Designing a helical minibinder against a Rhizobium PaaA-like protein

A surface that mixes greasy side chains with charged groups and exposed backbone poses a chemical problem: a binder has to cover the nonpolar parts without stranding the polar ones away from water. The site considered here, on a PaaA-like N-terminal domain-containing protein from Rhizobium, is such a surface.

Target sequence: MHYFKPSLKRSHQVFVAGDGSIWIGKDSGKSKKIIQSPPPWVTGLVSKLDGEHTIPRILSELKSERYDLTKCDVQDFVSALAGCGLIEES

Starting minibinder, 64 residues: SSSSRILAKLLIILIQFLLNGKPTKSAIKMFKKLKKKAPKGNEDMEKLMKQMEEIMEKQLEEEQ

In silico complex, binder last:
């Protein structure tokens, strides 16, 4: 499945904490679903899943941060997140 | 590169572990396959794999 401007689902509340970890969970604060040490390019990618960036723009910005990714790498990662139920359906 | 693709796949499996609450047999099998392919000395991969192993160990204890 191809996404035009992928966006994380608001209901899952994915965010980057101050220590660099990524928290996945509902707003209740009782679920401990944490990616403790994500690679920095993952933080960069996740921060751009806001419904305002196209896949080519996300790729361009990650490459400017010197990450060696292809368009397929970004598309596959977004599709995998969607398969986990984390991406808004447009 | 090859290392970035392995890292991305490991991360997706970790997300699945976290979201599903219980690692599936297919996800565990893929994790073990990717762990065998992972280059040694990559700190990011080692940290992810350690967290994934801790989740699997904790889940087995709760299921027993």
């Amino acid at each position: 499945m191809h996404y035009f401007k992928p966006s994380l689902k608001r209901s899952h509340q994915v965010f980057v904490a101050g220590d660099g970890s990524i928290w996945i969970g509902k707003d209740s604060g009782k679920s401990k679903k944490i990616i403790q040490s994500p690679p920095p390019w993952v933080t960069g990618l996740v921060s751009k899943l806001d419904g305002e960036h196209t896949i080519p723009r996300i790729l361009s910005e990650l490459k400017s941060e010197r990450y060696d990714l292809t368009k397929c790498d970004v598309q596959d990662f977004v599709s995998a997140l969607a398969g986990c139920g984390l991406i808004e359906e447009s | 590169s090859s290392s970035s693709r392995i890292l991305a796949k490991l991360l997706i499996i970790l997300i699945q572990f976290l979201l599903n609450g219980k690692p599936t047999k297919s996800a565990i099998k893929m994790f073990k396959k990717l762990k065998k392919k992972a280059p040694k000395g990559n700190e990011d991969m080692e940290k992810l794999m350690k967290q994934m192993e801790e989740i699997m160990e904790k889940q087995l204890e709760e299921e027993q």

All structures and binding changes here come from a model's assessment of each variant's interface, so they are computed rather than measured.

At the start, the binder's first helix lies across the site. Its L7 and A8 meet target P39 and W41, while L11, I12, L14 and I15 cover a patch that includes target I35, V42, F77 and L81. Farther along, L18 reaches target K33, and L19 meets target C84 and L86. The third helix runs beside target residues 34 to 39. This design is the current lead, and each trial edits whichever design holds that place.

Trial 1, Q16->N with D44->I, is predicted to impair binding. In the current lead, Q16 on the first helix grazes target C84, and D44 on the third rests against target P39. Isoleucine might seem a natural partner for proline, but the variant cannot be placed reliably, leaving no new contacts to explain the loss.

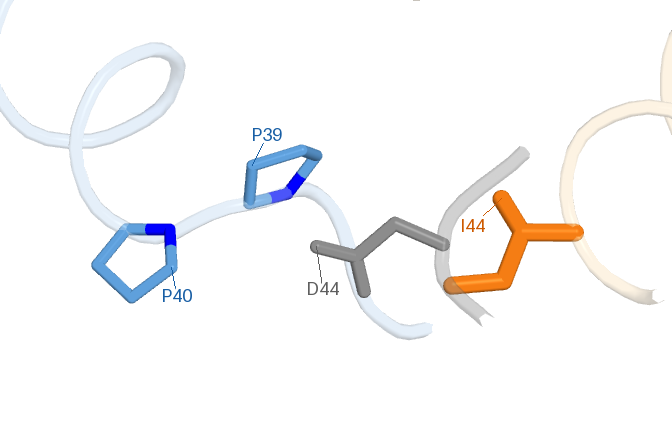
Binder D44->I near target P39 and P40, with the old side chain gray, the new one orange and target residues blue. Here and below, any dashes link polar atoms that lie close in one sampled model; the discussion ignores those that don't recur across predictions.

Trial 2 makes D44->Y and Q51->S, and is expected to hurt. The tyrosine trades contact with target P39 for a hydrogen bond to the backbone of target Q36. Binder Q51 hydrogen-bonds to the backbone of target I34 and Q36, whereas serine holds no steady contact, probably for lack of reach. The whole binder also shifts, so blame is hard to assign.

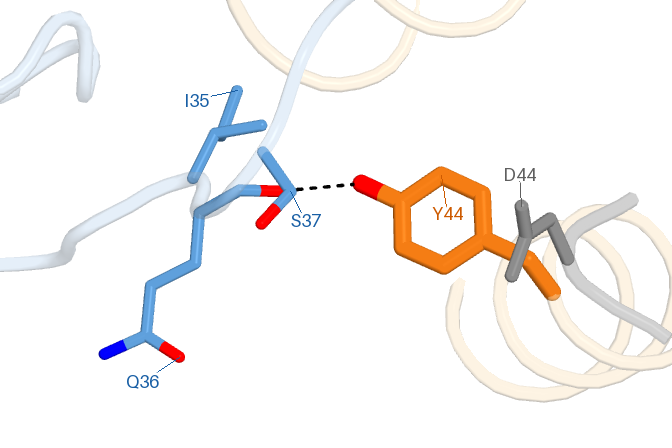
Binder D44->Y near target I35, Q36 and S37, with the old binder laid onto the new pose.

For trial 3, L7->R with A8->D, the predicted effect is strongly negative. Both edits put charges where nonpolar side chains meet the rings of target P39 and W41, and no dependable binding arrangement emerges. The cost of stripping water from those charges is a likely cause.

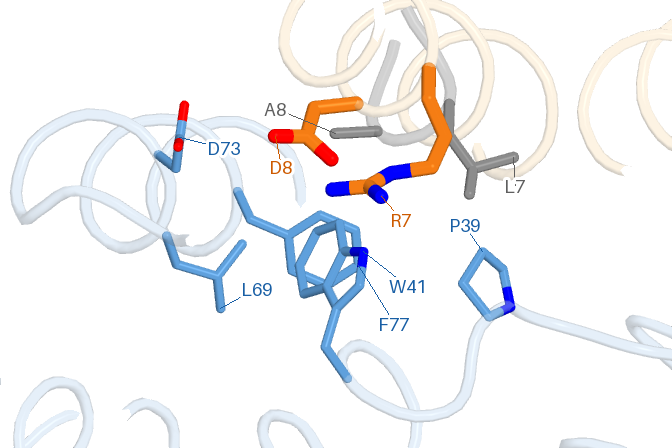
Binder A8->D and L7->R with target P39, W41, L69, D73 and F77.

Trial 4 pairs S4->A with L18->D and is expected to hurt badly. Binder S4 only brushes target W41 and D68, while L18 lies against target K33. Aspartate could in principle pair with that lysine, but it gives up leucine's nonpolar surface. With the variant's placement uncertain, this explanation stays tentative.

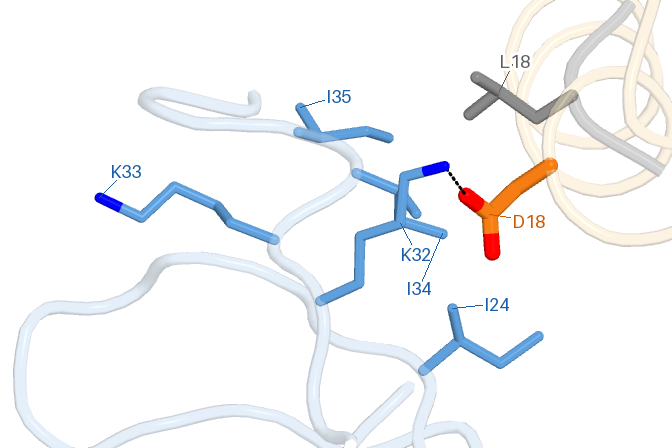
Binder L18->D with target I24, K32, K33, I34 and I35.

Trial 5, S4->M with L11->V, is predicted to improve binding greatly. Where serine hardly reaches the target, methionine settles against target W41, Y67 and L69. Valine keeps leucine's contacts with target V42 and F77 and exchanges I35 for P39, which binder L48 now also meets. A long, flexible side chain covering aromatic surface plausibly helps, though neither edit is tested alone. Both carry forward into the current lead.

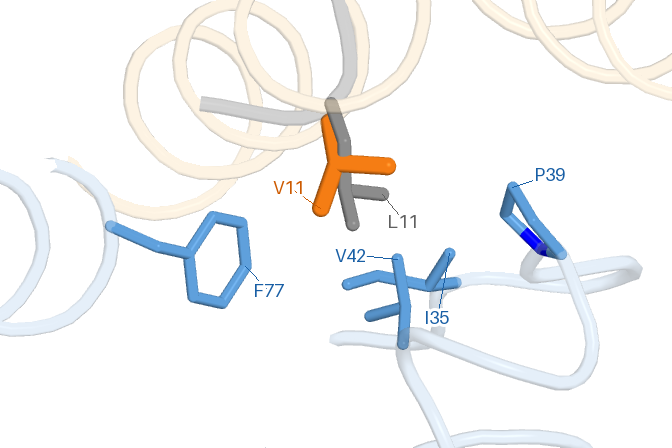
Binder L11->V with target I35, P39, V42 and F77.

Trial 6 combines A8->V, L18->M and K47->R, and the predicted effect is negative. Position 8 keeps target W41 but swaps F77 for D73. Methionine extends from target K33 to I24, I34 and I35, and arginine adds a hydrogen bond to the backbone of target S37. Meanwhile binder M4, I12 and I15 lose target Y67, L81 and I35, respectively. Gains at edited positions may be paid for elsewhere.

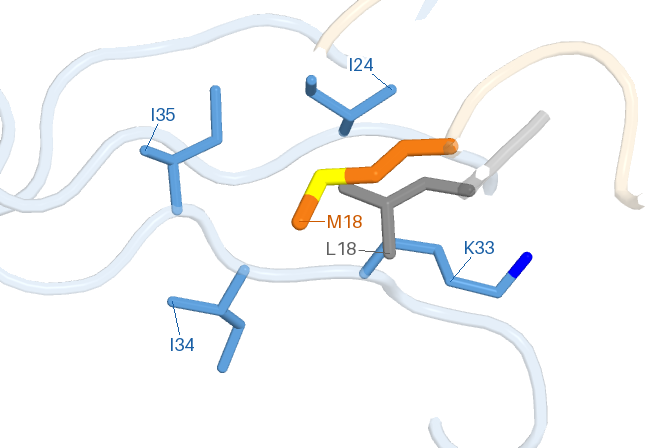
Binder L18->M with target I24, K33, I34 and I35.

In trial 7, L19->A and K47->R are predicted to impair binding sharply. Alanine touches target C84 in place of leucine's partner, L86, and binder I15 loses target C84. Arginine again bonds to the backbone of target S37, but binder Q51 stops resting on target Q36. Thinner nonpolar cover at this end of the first helix may contribute.

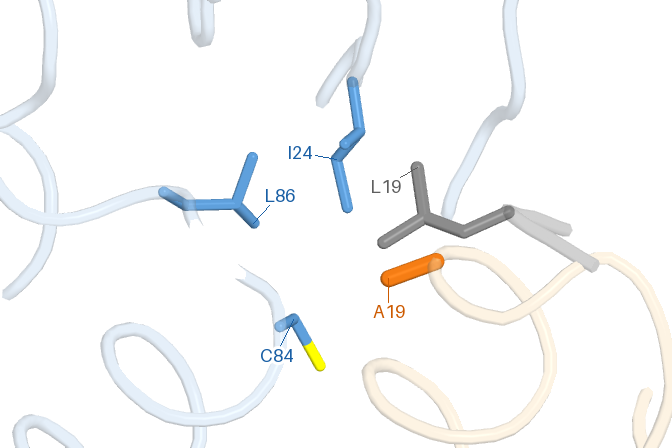
Binder L19->A with target I24, C84 and L86.

Trial 8 makes M4->W, V11->I and K47->T, with a strongly negative predicted effect. Tryptophan keeps target W41 and L69, loses Y67, and reaches R66, D73 and D68, hydrogen-bonding to the last. Yet position 11 leaves target P39, V42 and F77 for I35, and threonine gives up target S37. The bulky ring may lever the helix off the central patch, although the other edits could share the blame.

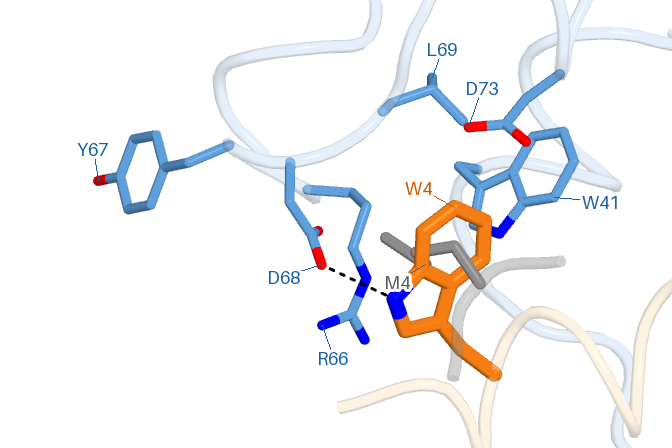
Binder M4->W with target W41, R66, Y67, D68, L69 and D73.

Trial 9, with A8->G, L18->T and L19->K, is expected to hurt considerably. Glycine nearly loses alanine's contacts with target W41 and F77, and it generally destabilizes helices. Threonine moves from target K33 to I24, K32 and I34, while lysine keeps target L86 and adds I24, bringing a charge near greasy residues. Binder I15 also loses target I24 and I35, suggesting a poorer fit.

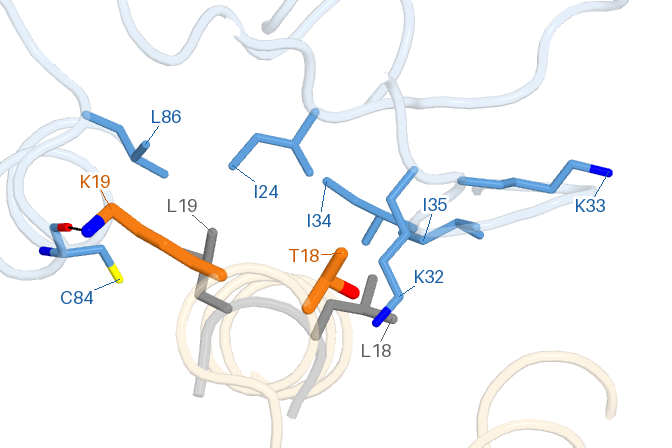
Binder L18->T and L19->K with target I24, K32, K33, I34, I35, C84 and L86.

Trial 10, M4->T with Q51->I, is predicted to impair binding severely, and the variant finds no reliable position on the target. Threonine is probably too short to span target W41, Y67 and L69 as methionine does. Isoleucine's side chain cannot replace glutamine's hydrogen bonds to the target backbone.

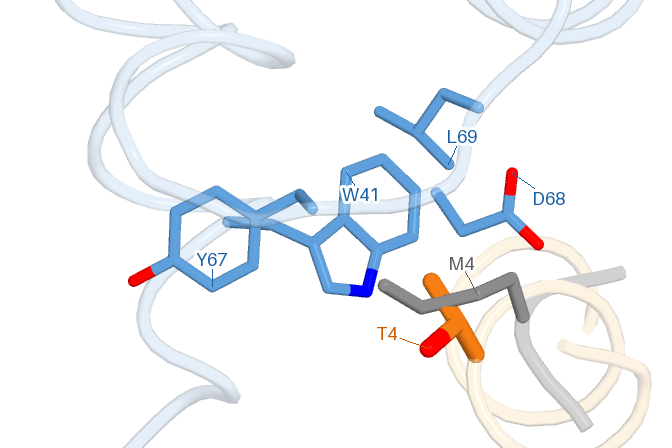
Binder M4->T with target W41, Y67, D68 and L69.

For trial 11, L18->Q with Q51->I, the predicted effect is large and negative. The new glutamine leaves target K33, hydrogen-bonds to K32 and touches I34. Binder I51 makes no lasting contact, so the bonds to the backbone of target I34 and Q36 disappear, and binder V11 and I15 shed nonpolar contacts too. The new hydrogen bond apparently cannot compensate.

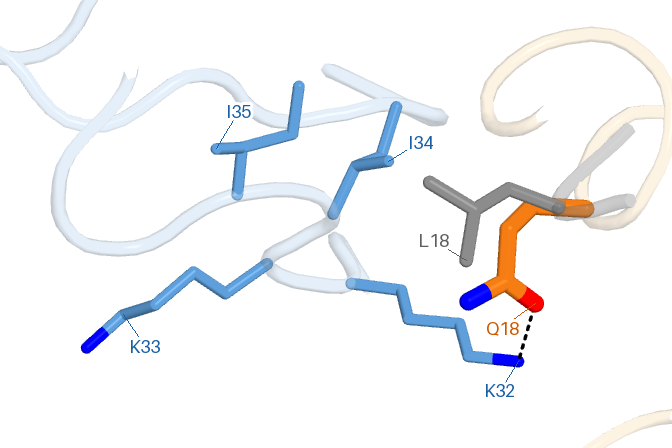
Binder L18->Q with target K32, K33, I34 and I35.

Trial 12 joins M4->R to Q51->I and is expected to hurt greatly. Arginine has the length to replace methionine but brings a charge toward target W41 and L69. No trustworthy arrangement results. Because position 51 again loses its hydrogen-bonding group, arginine's own effect remains unknown.

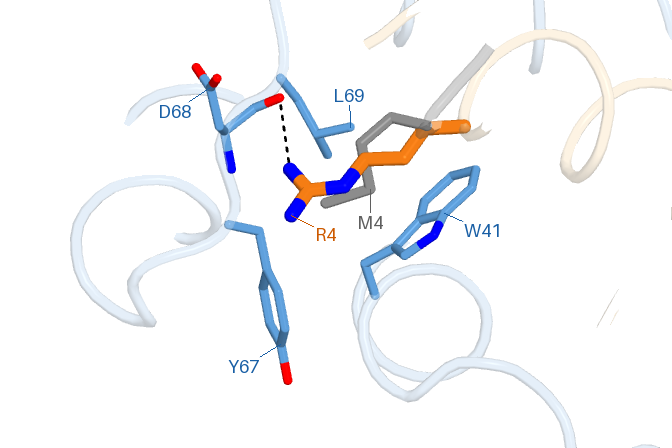
Binder M4->R with target W41, Y67, D68 and L69.

Trial 13 makes A8->V, V11->I and A27->D, and is expected to help. Position 8 keeps target W41 and trades F77 for D73. Isoleucine holds target V42 and F77 and exchanges P39 for W41, while binder I15 gains target F77. Position 27, on the second helix, has no steady target contact before or after. The slightly larger side chains may fit the aromatic patch more snugly. Both appeared in losing variants, so context seems to matter: in trial 8, binder I11 met target I35 instead. All three edits enter the current lead.

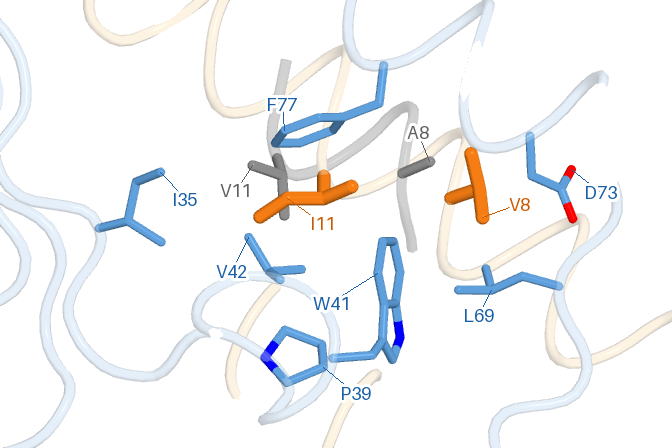
Binder V11->I and A8->V with target I35, P39, W41, V42, L69, D73 and F77.

In trial 14, S26->K and I55->E are predicted to impair binding markedly. Neither position, on the second and third helices, steadily touches the target in either design. Binder R5 gains a salt bridge with target D76, and binder L19 loses target K33. These contacts hardly explain so large a loss; disturbed packing within the binder is one possibility.

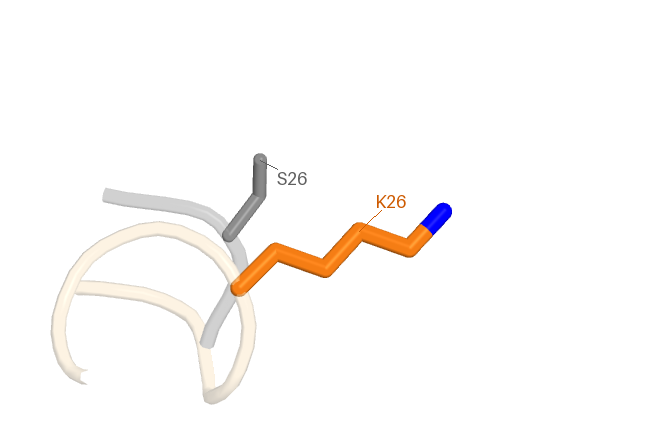
Binder S26->K, with no target residue close enough to be drawn.

Trial 15, F17->V with K47->R, has a negative predicted effect. Position 17 stays clear of the target. Arginine adds its bond to the backbone of target S37, but binder Q51 loses its bond to target I34. Every variant carrying this arginine has lost ground, though always alongside other edits.

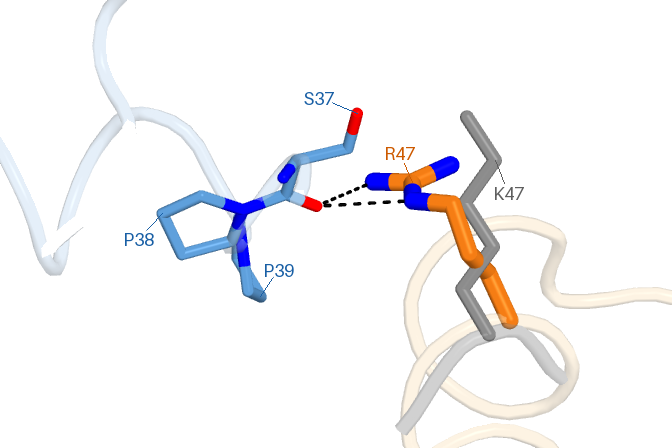
Binder K47->R with target S37, P38 and P39.

Trial 16 combines I11->V, L19->A and I55->E, and is expected to hurt. Valine retains isoleucine's partners and adds target P39, while position 55 remains out of contact. The clearest loss is at position 19, where leucine spans target I24, K33, C84 and L86 but alanine reaches only C84. As in trial 7, a methyl group seems too small here.

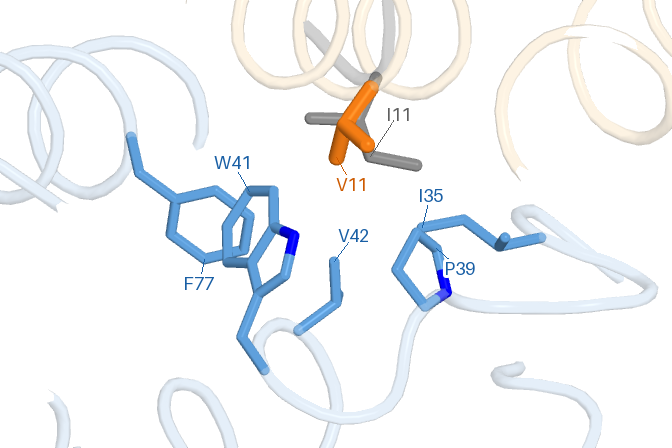
Binder I11->V with target I35, P39, W41, V42 and F77.

Trial 17, with L7->I, L18->P and L48->Y, is predicted to impair binding heavily. These leucines cover target P39, W41 and I35, and the variant cannot be placed with confidence. Proline may break the first helix, and tyrosine may crowd target P39, but the effects cannot be separated.

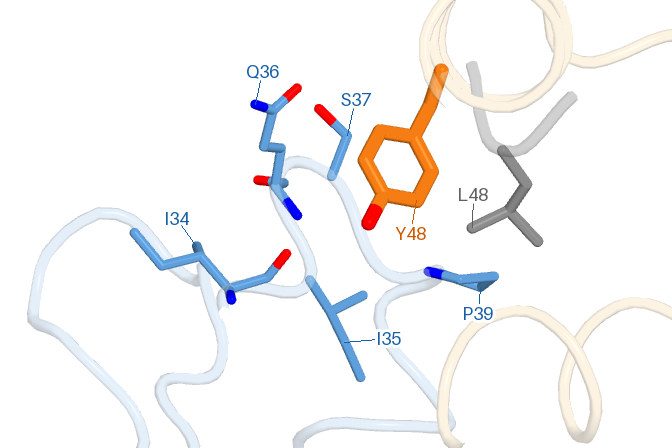
Binder L48->Y near target I34, I35, Q36, S37 and P39, with the variant laid onto the earlier design's pose.

For trial 18, L18->M with E43->K and E54->K, the predicted effect is strongly negative. Methionine keeps target I35 and adds K33 and I34, with a backbone hydrogen bond to K33. Neither new lysine holds a target contact, whereas binder E54 skimmed target Q36. Binder K47 and L48 lose target S37 and P39, so the charge reversals may unsettle the third helix.

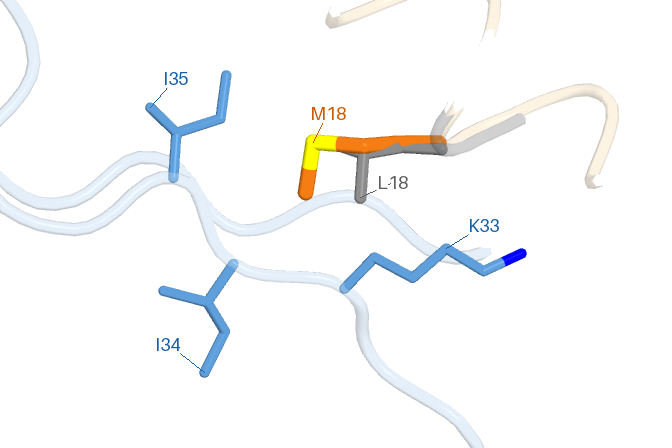
Binder L18->M with target K33, I34 and I35.

The best design overall comes from trial 13. It differs from the start by S4->M, A8->V, L11->I and A27->D, and is predicted to bind far better, with a confidently modelled interface.

Final sequence: SSSMRILVKLIIILIQFLLNGKPTKSDIKMFKKLKKKAPKGNEDMEKLMKQMEEIMEKQLEEEQ

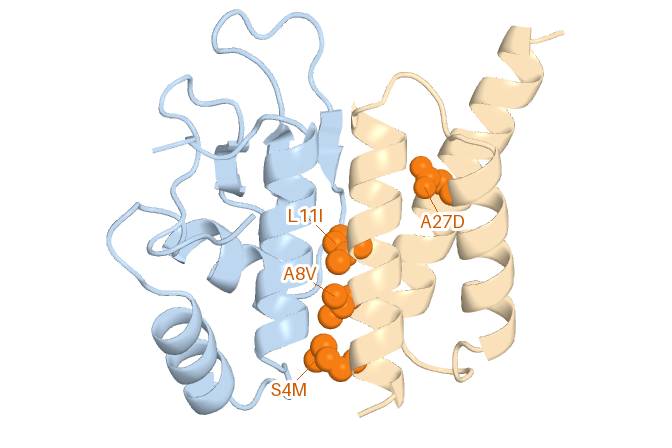
The final complex, with the target pale blue, the binder pale orange and side chains that differ from the start as orange spheres.

Against this target, the predictions favor a continuous nonpolar stripe along the binder's first helix. Flexible M4 and medium-sized L7, V8 and I11 gather around target W41. Branched I11, I12 and I15 cover target F77 and its neighbours, while L18 meets target I35 and L19 reaches target I24, C84 and L86. On the third helix, they favor keeping D44 and L48 against target P39, K47 beside target S37, and a long polar side chain, Q51, to hydrogen-bond with the backbone of target I34 and Q36.

Since every trial changes several residues, these preferences are inferences. The predictions argue against charges or proline in the stripe, tryptophan at position 4, alanine at 19 and removal of the amide at 51. They also call for care with charge changes outside the interface, and with any new hydrogen bond that comes at the expense of existing nonpolar packing.